The starting design was a 63-residue minibinder of three helices, set against nucleoside diphosphate kinase.

Target sequence: MERTYVMVKPDGVARGLIGEVVSRLEKKGLTLVGAKLMRIDEALATQHYAEHVGKAFFPDLLAFITSGPVFAMVWEGDEAVAMARLMMGKTNPLEAEQGTIRGDFAVHMNRNVIHGSDSAESAKREIGLFFNDAELLSYEKAIDVWL

Starting design: SEDRRKINDLIDFLERSADERDFGHVDDVAAMLLDLLAGGARISRRQRRRFDHAMRRIDRARQ

The two are predicted to dock like this:
């Protein structure tokens, strides 16, 4: 089963959208295998955005991602990377379709609520940056049965 | 201006991402450019065409 990294960004957390994001991904059939509310410190943000160090916009990236808590998650499922990205919608929320997270909730174009890994390679890197192996779990979903 | 430099760096990154097919930070960079525009930063017609073209290339490559 493929794993992907998904993060509710500080704007999504401040708007109280964690539950909505979790609900949509879970209902689509992805399995949550790691989750934590955390602050990204400057060192971790610099590692995440290492290729942007020295760019004029880098201080703004750093300031934004460290501005408040994020909800970091690892999801597992068939084509989890592609599925999570499909459910997120396009980066410009005015172009994002209804039924996607960005289309439904990211009303202003400058706040797009969530991050999701764009490839399996990026997912491995991002999971390793944000999670220890001990924070990632395996389990079977319950089968609905009459008691 | 400061905004102009940021916008040029952001568009340069998106063009490189399209050229190299490396999309790991495209969402964050595109959102930041959109944030600057929403805040009133000015963009030339040429810069807008470069941005739109890079995003179309990225969108096609991601499918």
């Amino acid at each position: 089963m493929e794993r992907t990294y998904v993060m509710v960004k500080p704007d999504g957390v401040a708007r109280g959208l964690i539950g909505e994001v979790v609900s949509r991904l879970e209902k689509k059939g992805l399995t949550l295998v790691g989750a934590k509310l955390m602050r990204i410190d400057e060192a971790l943000a610099t590692q995440h955005y290492a290729e942007h160090v020295g760019k004029a916009f880098f201080p703004d990236l750093l300031a934004f991602i460290t501005s408040g808590p994020v909800f970091a998650m690892v999801w597992e499922g068939d084509e989890a990377v592609a599925m999570a990205r499909l459910m997120m919608g396009k980066t410009n929320p005015l172009e994002a379709e209804q039924g996607t997270i960005r289309g439904d909730f990211a009303v202003h174009m400058n706040r797009n609520v969530i991050h999701g890994s764009d490839s399996a390679e990026s997912a491995k890197r991002e999971i390793g940056l944000f999670f220890n192996d001990a924070e990632l779990l395996s389990y079977e979903k319950a089968i609905d049965v009459w008691l | 201006s400061e905004d102009r430099r940021k916008i040029n760096d952001l568009i340069d990154f998106l063009e490189r991402s399209a050229d190299e097919r490396d999309f790991g930070h495209v969402d964050d960079v595109a959102a930041m450019l959109l944030d600057l525009l929403a805040g009133g930063a000015r963009i030339s017609r040429r810069q807008r065409r470069r941005f739109d073209h890079a995003m179309r290339r990225i969108d096609r490559a991601r499918q």

All structures and binding outcomes described here were computed, and none was checked by experiment.

On helix 1 of the binder, D9 and L10 rested against target F57, while K6 formed a salt bridge with target D60. In the following loop, H25 nestled among target H48, Y49, E51 and H52. Helix 2 brought V29 and M32 to target F57 and presented acids to the target's basic residues, D27 pairing with target R85 and R102, and D28 with target K9. Each mutant was compared with its parent, the best design up to that point.

The first mutant, L10A, shortened the helix 1 leucine that touched target F57. Predicted binding was greatly improved, and this mutant became the parent. Alanine still reached F57, binder K6 now met the same ring, and binder V29 gained contact with target L61, although contacts with target E51 and N92 were lost. The leucine may have crowded this patch, with the smaller side chain letting its neighbors settle closer.

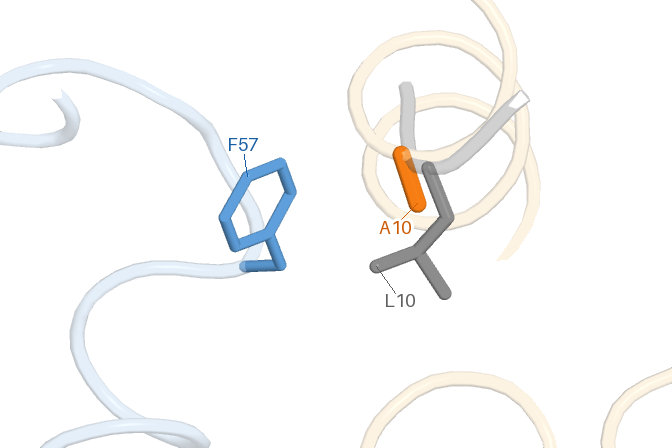
L10A beside target F57, with the old side chain in gray, the new one in orange and the target residue in blue. Each close-up shows one of several predicted models, with close polar atoms joined by dashes; the text follows the consensus of the predictions, so the two can differ.

On helix 3, D59E lengthened an aspartate that lay near the like charge of target E95. Predicted binding was essentially unchanged, so the parent stayed. The glutamate reached target K90 and hydrogen bonded to target T91, but these added contacts brought no clear benefit in this mutant.

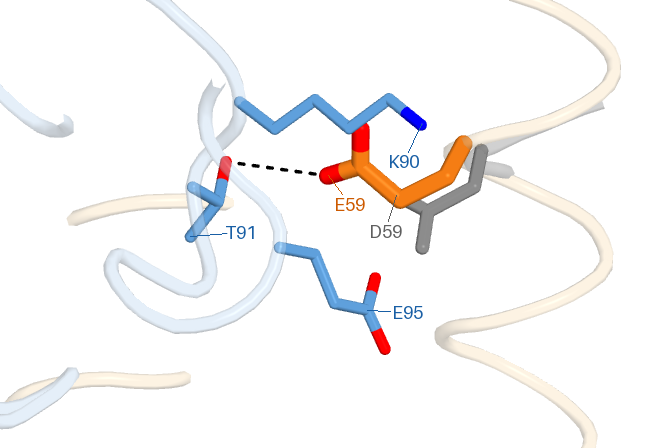
D59E with target K90, T91 and E95.

D28Y replaced the helix 2 aspartate that paired with target K9 and hydrogen bonded to target Y49. The change was predicted to weaken binding severely and was dropped. Tyrosine lay against target M7, H48, Y49, I65 and H115 and found hydrogen bonds of its own, but the salt bridge and the bond to Y49 were gone. A small charged group probably suited this polar site in a way that broader contact could not replace.

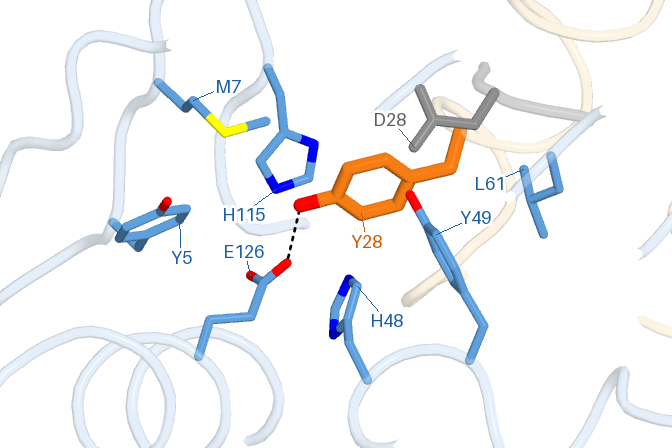
D28Y among target residues including M7, H48, Y49, H115 and E126.

Further along helix 2, L34E put an acid in place of a leucine that leaned on target M109. Predicted affinity was higher, and the change was carried forward with L10A. Glutamate kept the M109 contact and added target N110, while binder M55 came against target T91. Its methylene groups could still pack, and its charged tip plausibly suited the polar surroundings better than leucine did.

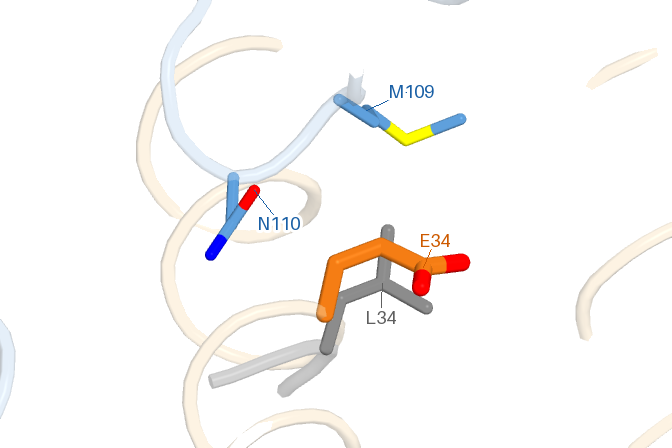
L34E alongside target M109 and N110.

The next mutant combined R5H and F23L. On helix 1, R5 only grazed target A56, while F23 in the loop touched target D118 and bonded to it through the backbone. By the model, this mutant was less likely to bind, and it was set aside. Both new residues kept the old contacts, and binder R62 came near the like charge of target R102. That repulsion may have contributed, but the loss could not be assigned to either change.

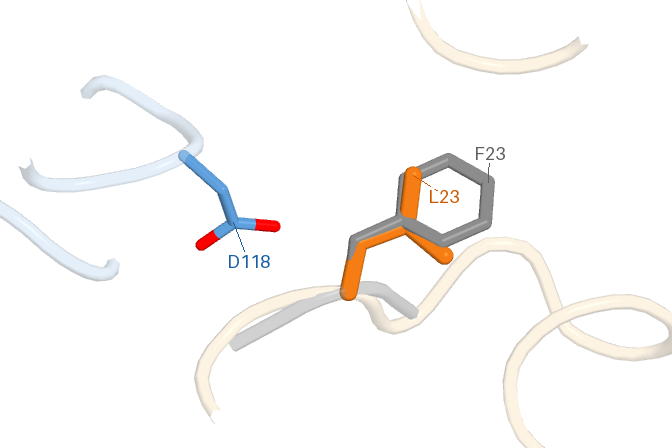
F23L next to target D118.

K6R and D35E were made together, each preserving a charge. K6 lay across target A56 and F57 and paired with D60, while D35 on helix 2 bonded to target N110 and paired with R111. Predicted binding was reduced, and neither change was kept. Both salt bridges survived, but arginine did not touch F57, and binder D27 lost a backbone hydrogen bond to target N112. Keeping the charges was not enough, perhaps because one or both larger side chains fitted less well.

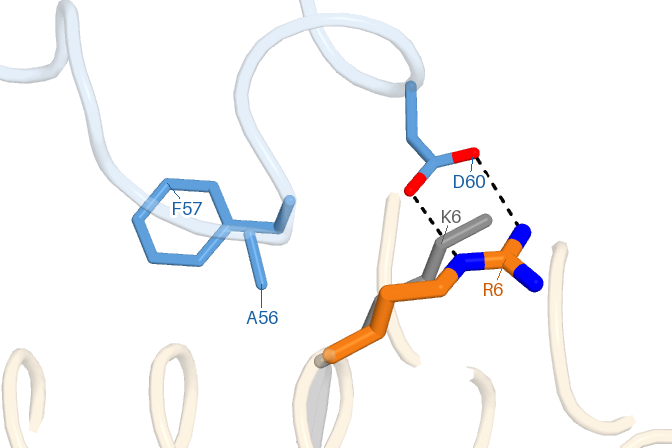
K6R with target A56, F57 and D60.

M32A trimmed a helix 2 methionine that spanned target F57, D60 and L61. Predicted affinity stayed about the same, and the parent was retained. Alanine only brushed L61, and the backbone bond from binder F23 to target D118 disappeared. Despite its extensive contact, the methionine seemed to contribute little on balance.

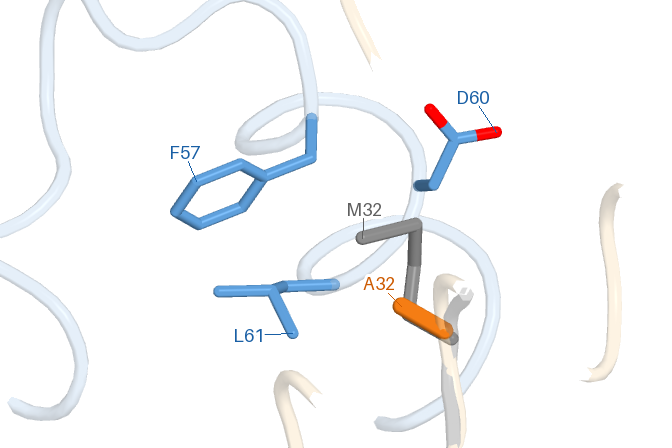
M32A facing target F57, D60 and L61.

Two helix 2 positions changed in the mutant carrying V29T and E34R. The valine had sat against target F57 and L61, and the glutamate against target M109 and N110. The pair was predicted to diminish binding and was discarded. Threonine left L61 and bonded to target H52, while arginine turned to target T91 and N92. Meanwhile binder H25 lost its hydrogen bond to H52, and binder D27 and R62 lost theirs to T91. The new side chains may have competed for partners already in use, though their effects were not separated.

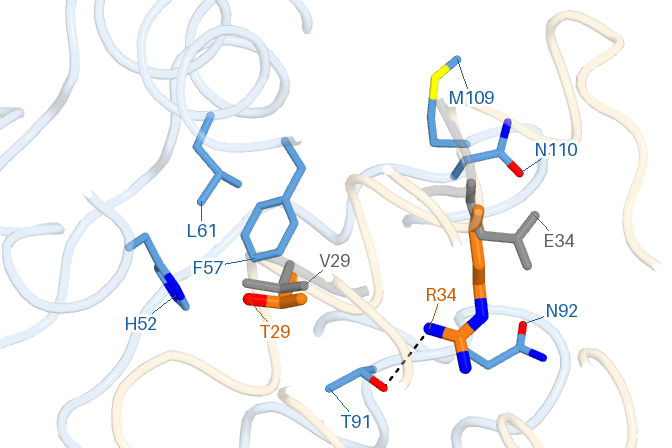
V29T and E34R with target H52, F57, L61, T91, N92, M109 and N110.

Back on helix 1, D9M replaced an aspartate that touched target F57 and hydrogen bonded to the backbone of target A56. Predicted affinity was lower, so the aspartate stayed. Methionine stretched along target K55, A56 and F57 without making that bond. The polar link probably helped position the helix against this target loop more than the extra packing did.

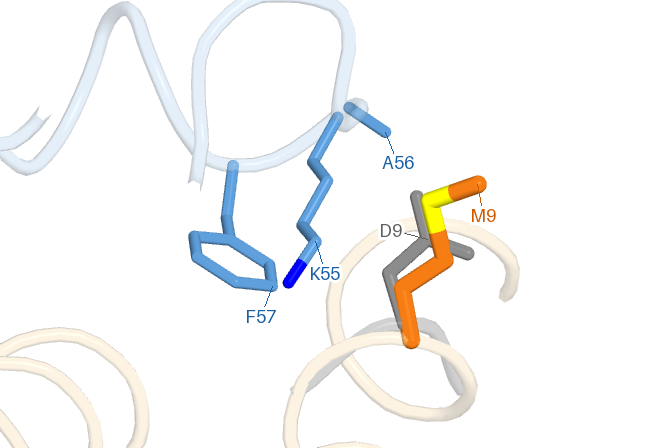
D9M near target K55, A56 and F57.

D35N removed the charge from the binder aspartate that bonded to target N110 and formed a salt bridge with target R111. There was little difference in predicted binding, and the parent remained. Asparagine gave up the salt bridge but kept the hydrogen bond and rested against N110. This suggested that the charge was dispensable when a side chain of similar size maintained the link to N110.

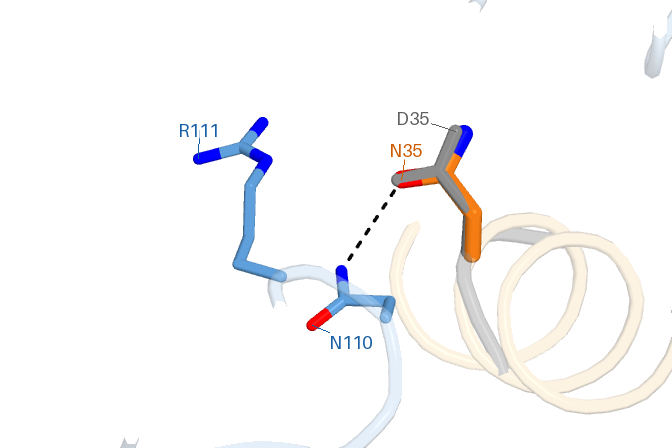
D35N beside target N110 and R111.

A41P altered the loop between helices 2 and 3, where the alanine had no lasting contact with the target. It was predicted to weaken binding and was not adopted. Proline made no steady contact either, so the interface offered no explanation. Its restricted backbone might have strained the turn between the helices.

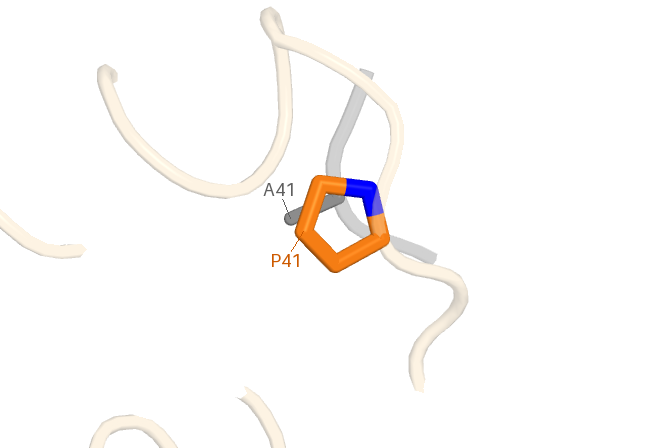
A41P in the binder, with no target residue close enough to be drawn.

On helix 3, Q47K was combined with D59E. Q47 had no regular partner on the target, and D59 lay near target E95. Together they were predicted to boost binding, and this mutant became the parent. Lysine also had no steady target contact, while glutamate touched target K90 and hydrogen bonded to T91, including its backbone. The longer acid may have helped by trading a nearby like charge for those bonds. However, D59E alone had been neutral in an earlier parent and Q47K was never tested alone, so the credit belonged to the pair.

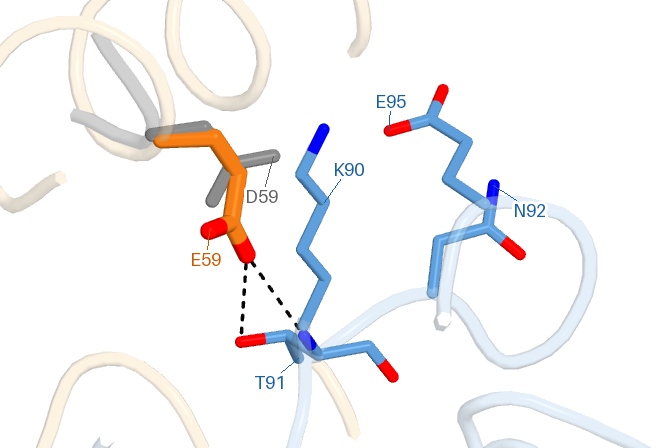
D59E with target K90, T91, N92 and E95.

D28F placed a nonpolar ring where the binder aspartate engaged target K9 and Y49. Predicted binding was reduced, and the change was rejected. Phenylalanine contacted target M7, K9, H48, Y49 and H115, but could form neither the salt bridge nor the hydrogen bond. As with tyrosine, aromatic bulk appeared to be a poor substitute for the carboxylate.

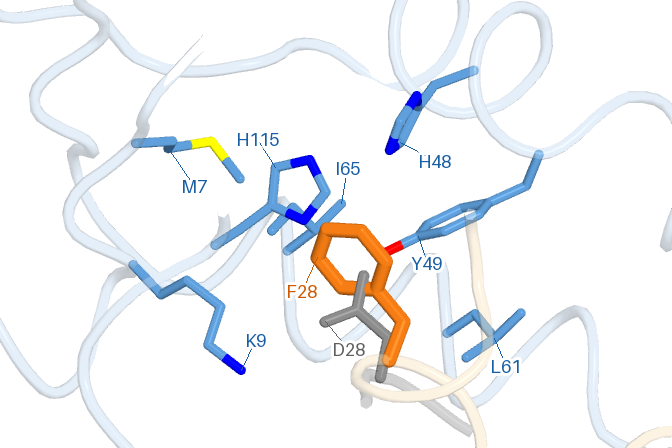
D28F among target residues including M7, K9, H48, Y49 and H115.

A31L enlarged a helix 2 alanine that sat against target N110. The model rated this mutant less likely to bind, and alanine was retained. Leucine spread across target M109, N110 and N112, while binder D27 lost its backbone bond to N112. The extra bulk may have kept the helix from seating closely against that loop.

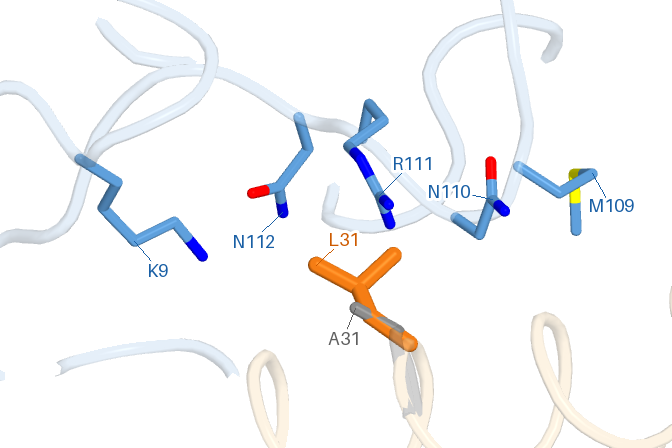
A31L with target K9, M109, N110, R111 and N112.

V29A shrank the helix 2 valine lodged against target F57 and L61. Predicted affinity was much lower, and the parent stood. Alanine still touched F57 but no longer reached L61, and the hydrogen bonds from binder H25 to target H52 and from binder D27 to target N112 were lost. Valine probably filled a hydrophobic space and steadied its neighbors, consistent with the loss of L61 contact in the mutant containing V29T.

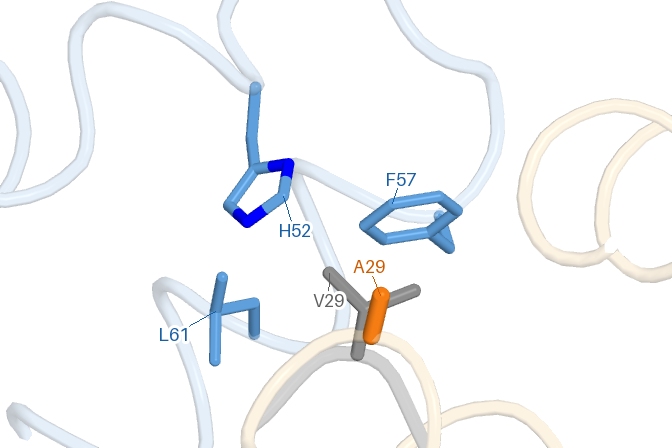
V29A near target H52, F57 and L61.

H25Y exchanged the loop histidine that lay among target H48, Y49 and H52, bonding to H52 and the backbone of H48. The change was predicted to diminish binding and was left out. Tyrosine kept the H48 bond and added one to target R125, but the H52 bond vanished and binder V29 lost touch with target L61. The smaller histidine ring, with its two nitrogens, probably matched this site more closely.

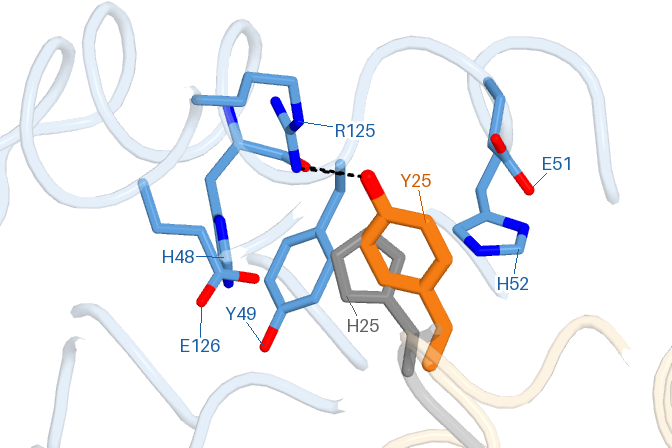
H25Y surrounded by target H48, Y49, E51, H52, R125 and E126.

The best design overall carried L10A, L34E, Q47K and D59E. Its predicted binding was greatly improved over the start, and its interface was modelled with confidence.

Final design: SEDRRKINDAIDFLERSADERDFGHVDDVAAMLEDLLAGGARISRRKRRRFDHAMRRIERARQ

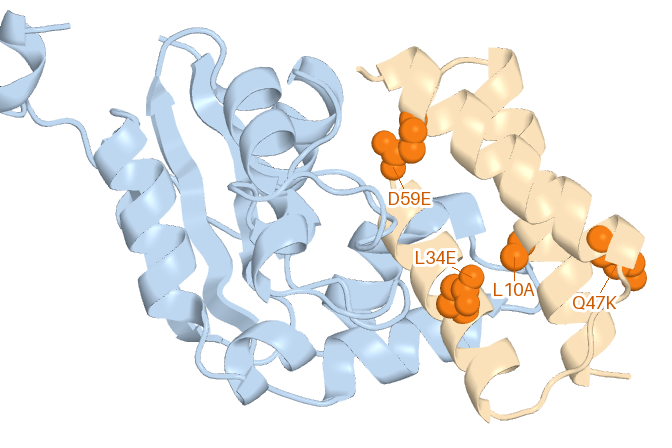
The final complex, with the target in pale blue, the binder in pale orange and the side chains that differ from the start as orange spheres.

For this target, the predictions favored a binder centered on a small acid at position 28 for target K9 and Y49, valine at 29 for target F57 and L61, and histidine at 25 for target H48 and H52. Aspartate at 9 supported these by bonding to the target backbone. Binder D27 paired with target R85 and R102, though it was never varied. Around this core, the predictions preferred alanine to leucine at binder positions 10 and 31, glutamate to leucine at 34, and lysine at 47 together with glutamate at 59. The bulk of binder M32 and the charge of binder D35 appeared individually dispensable.

The predictions argued against aromatic rings at binder position 28, a smaller side chain at 29, tyrosine at 25, methionine at 9 and proline at 41. Added contact tended to be unfavorable when it came at the cost of an existing salt bridge or a well-placed hydrogen bond.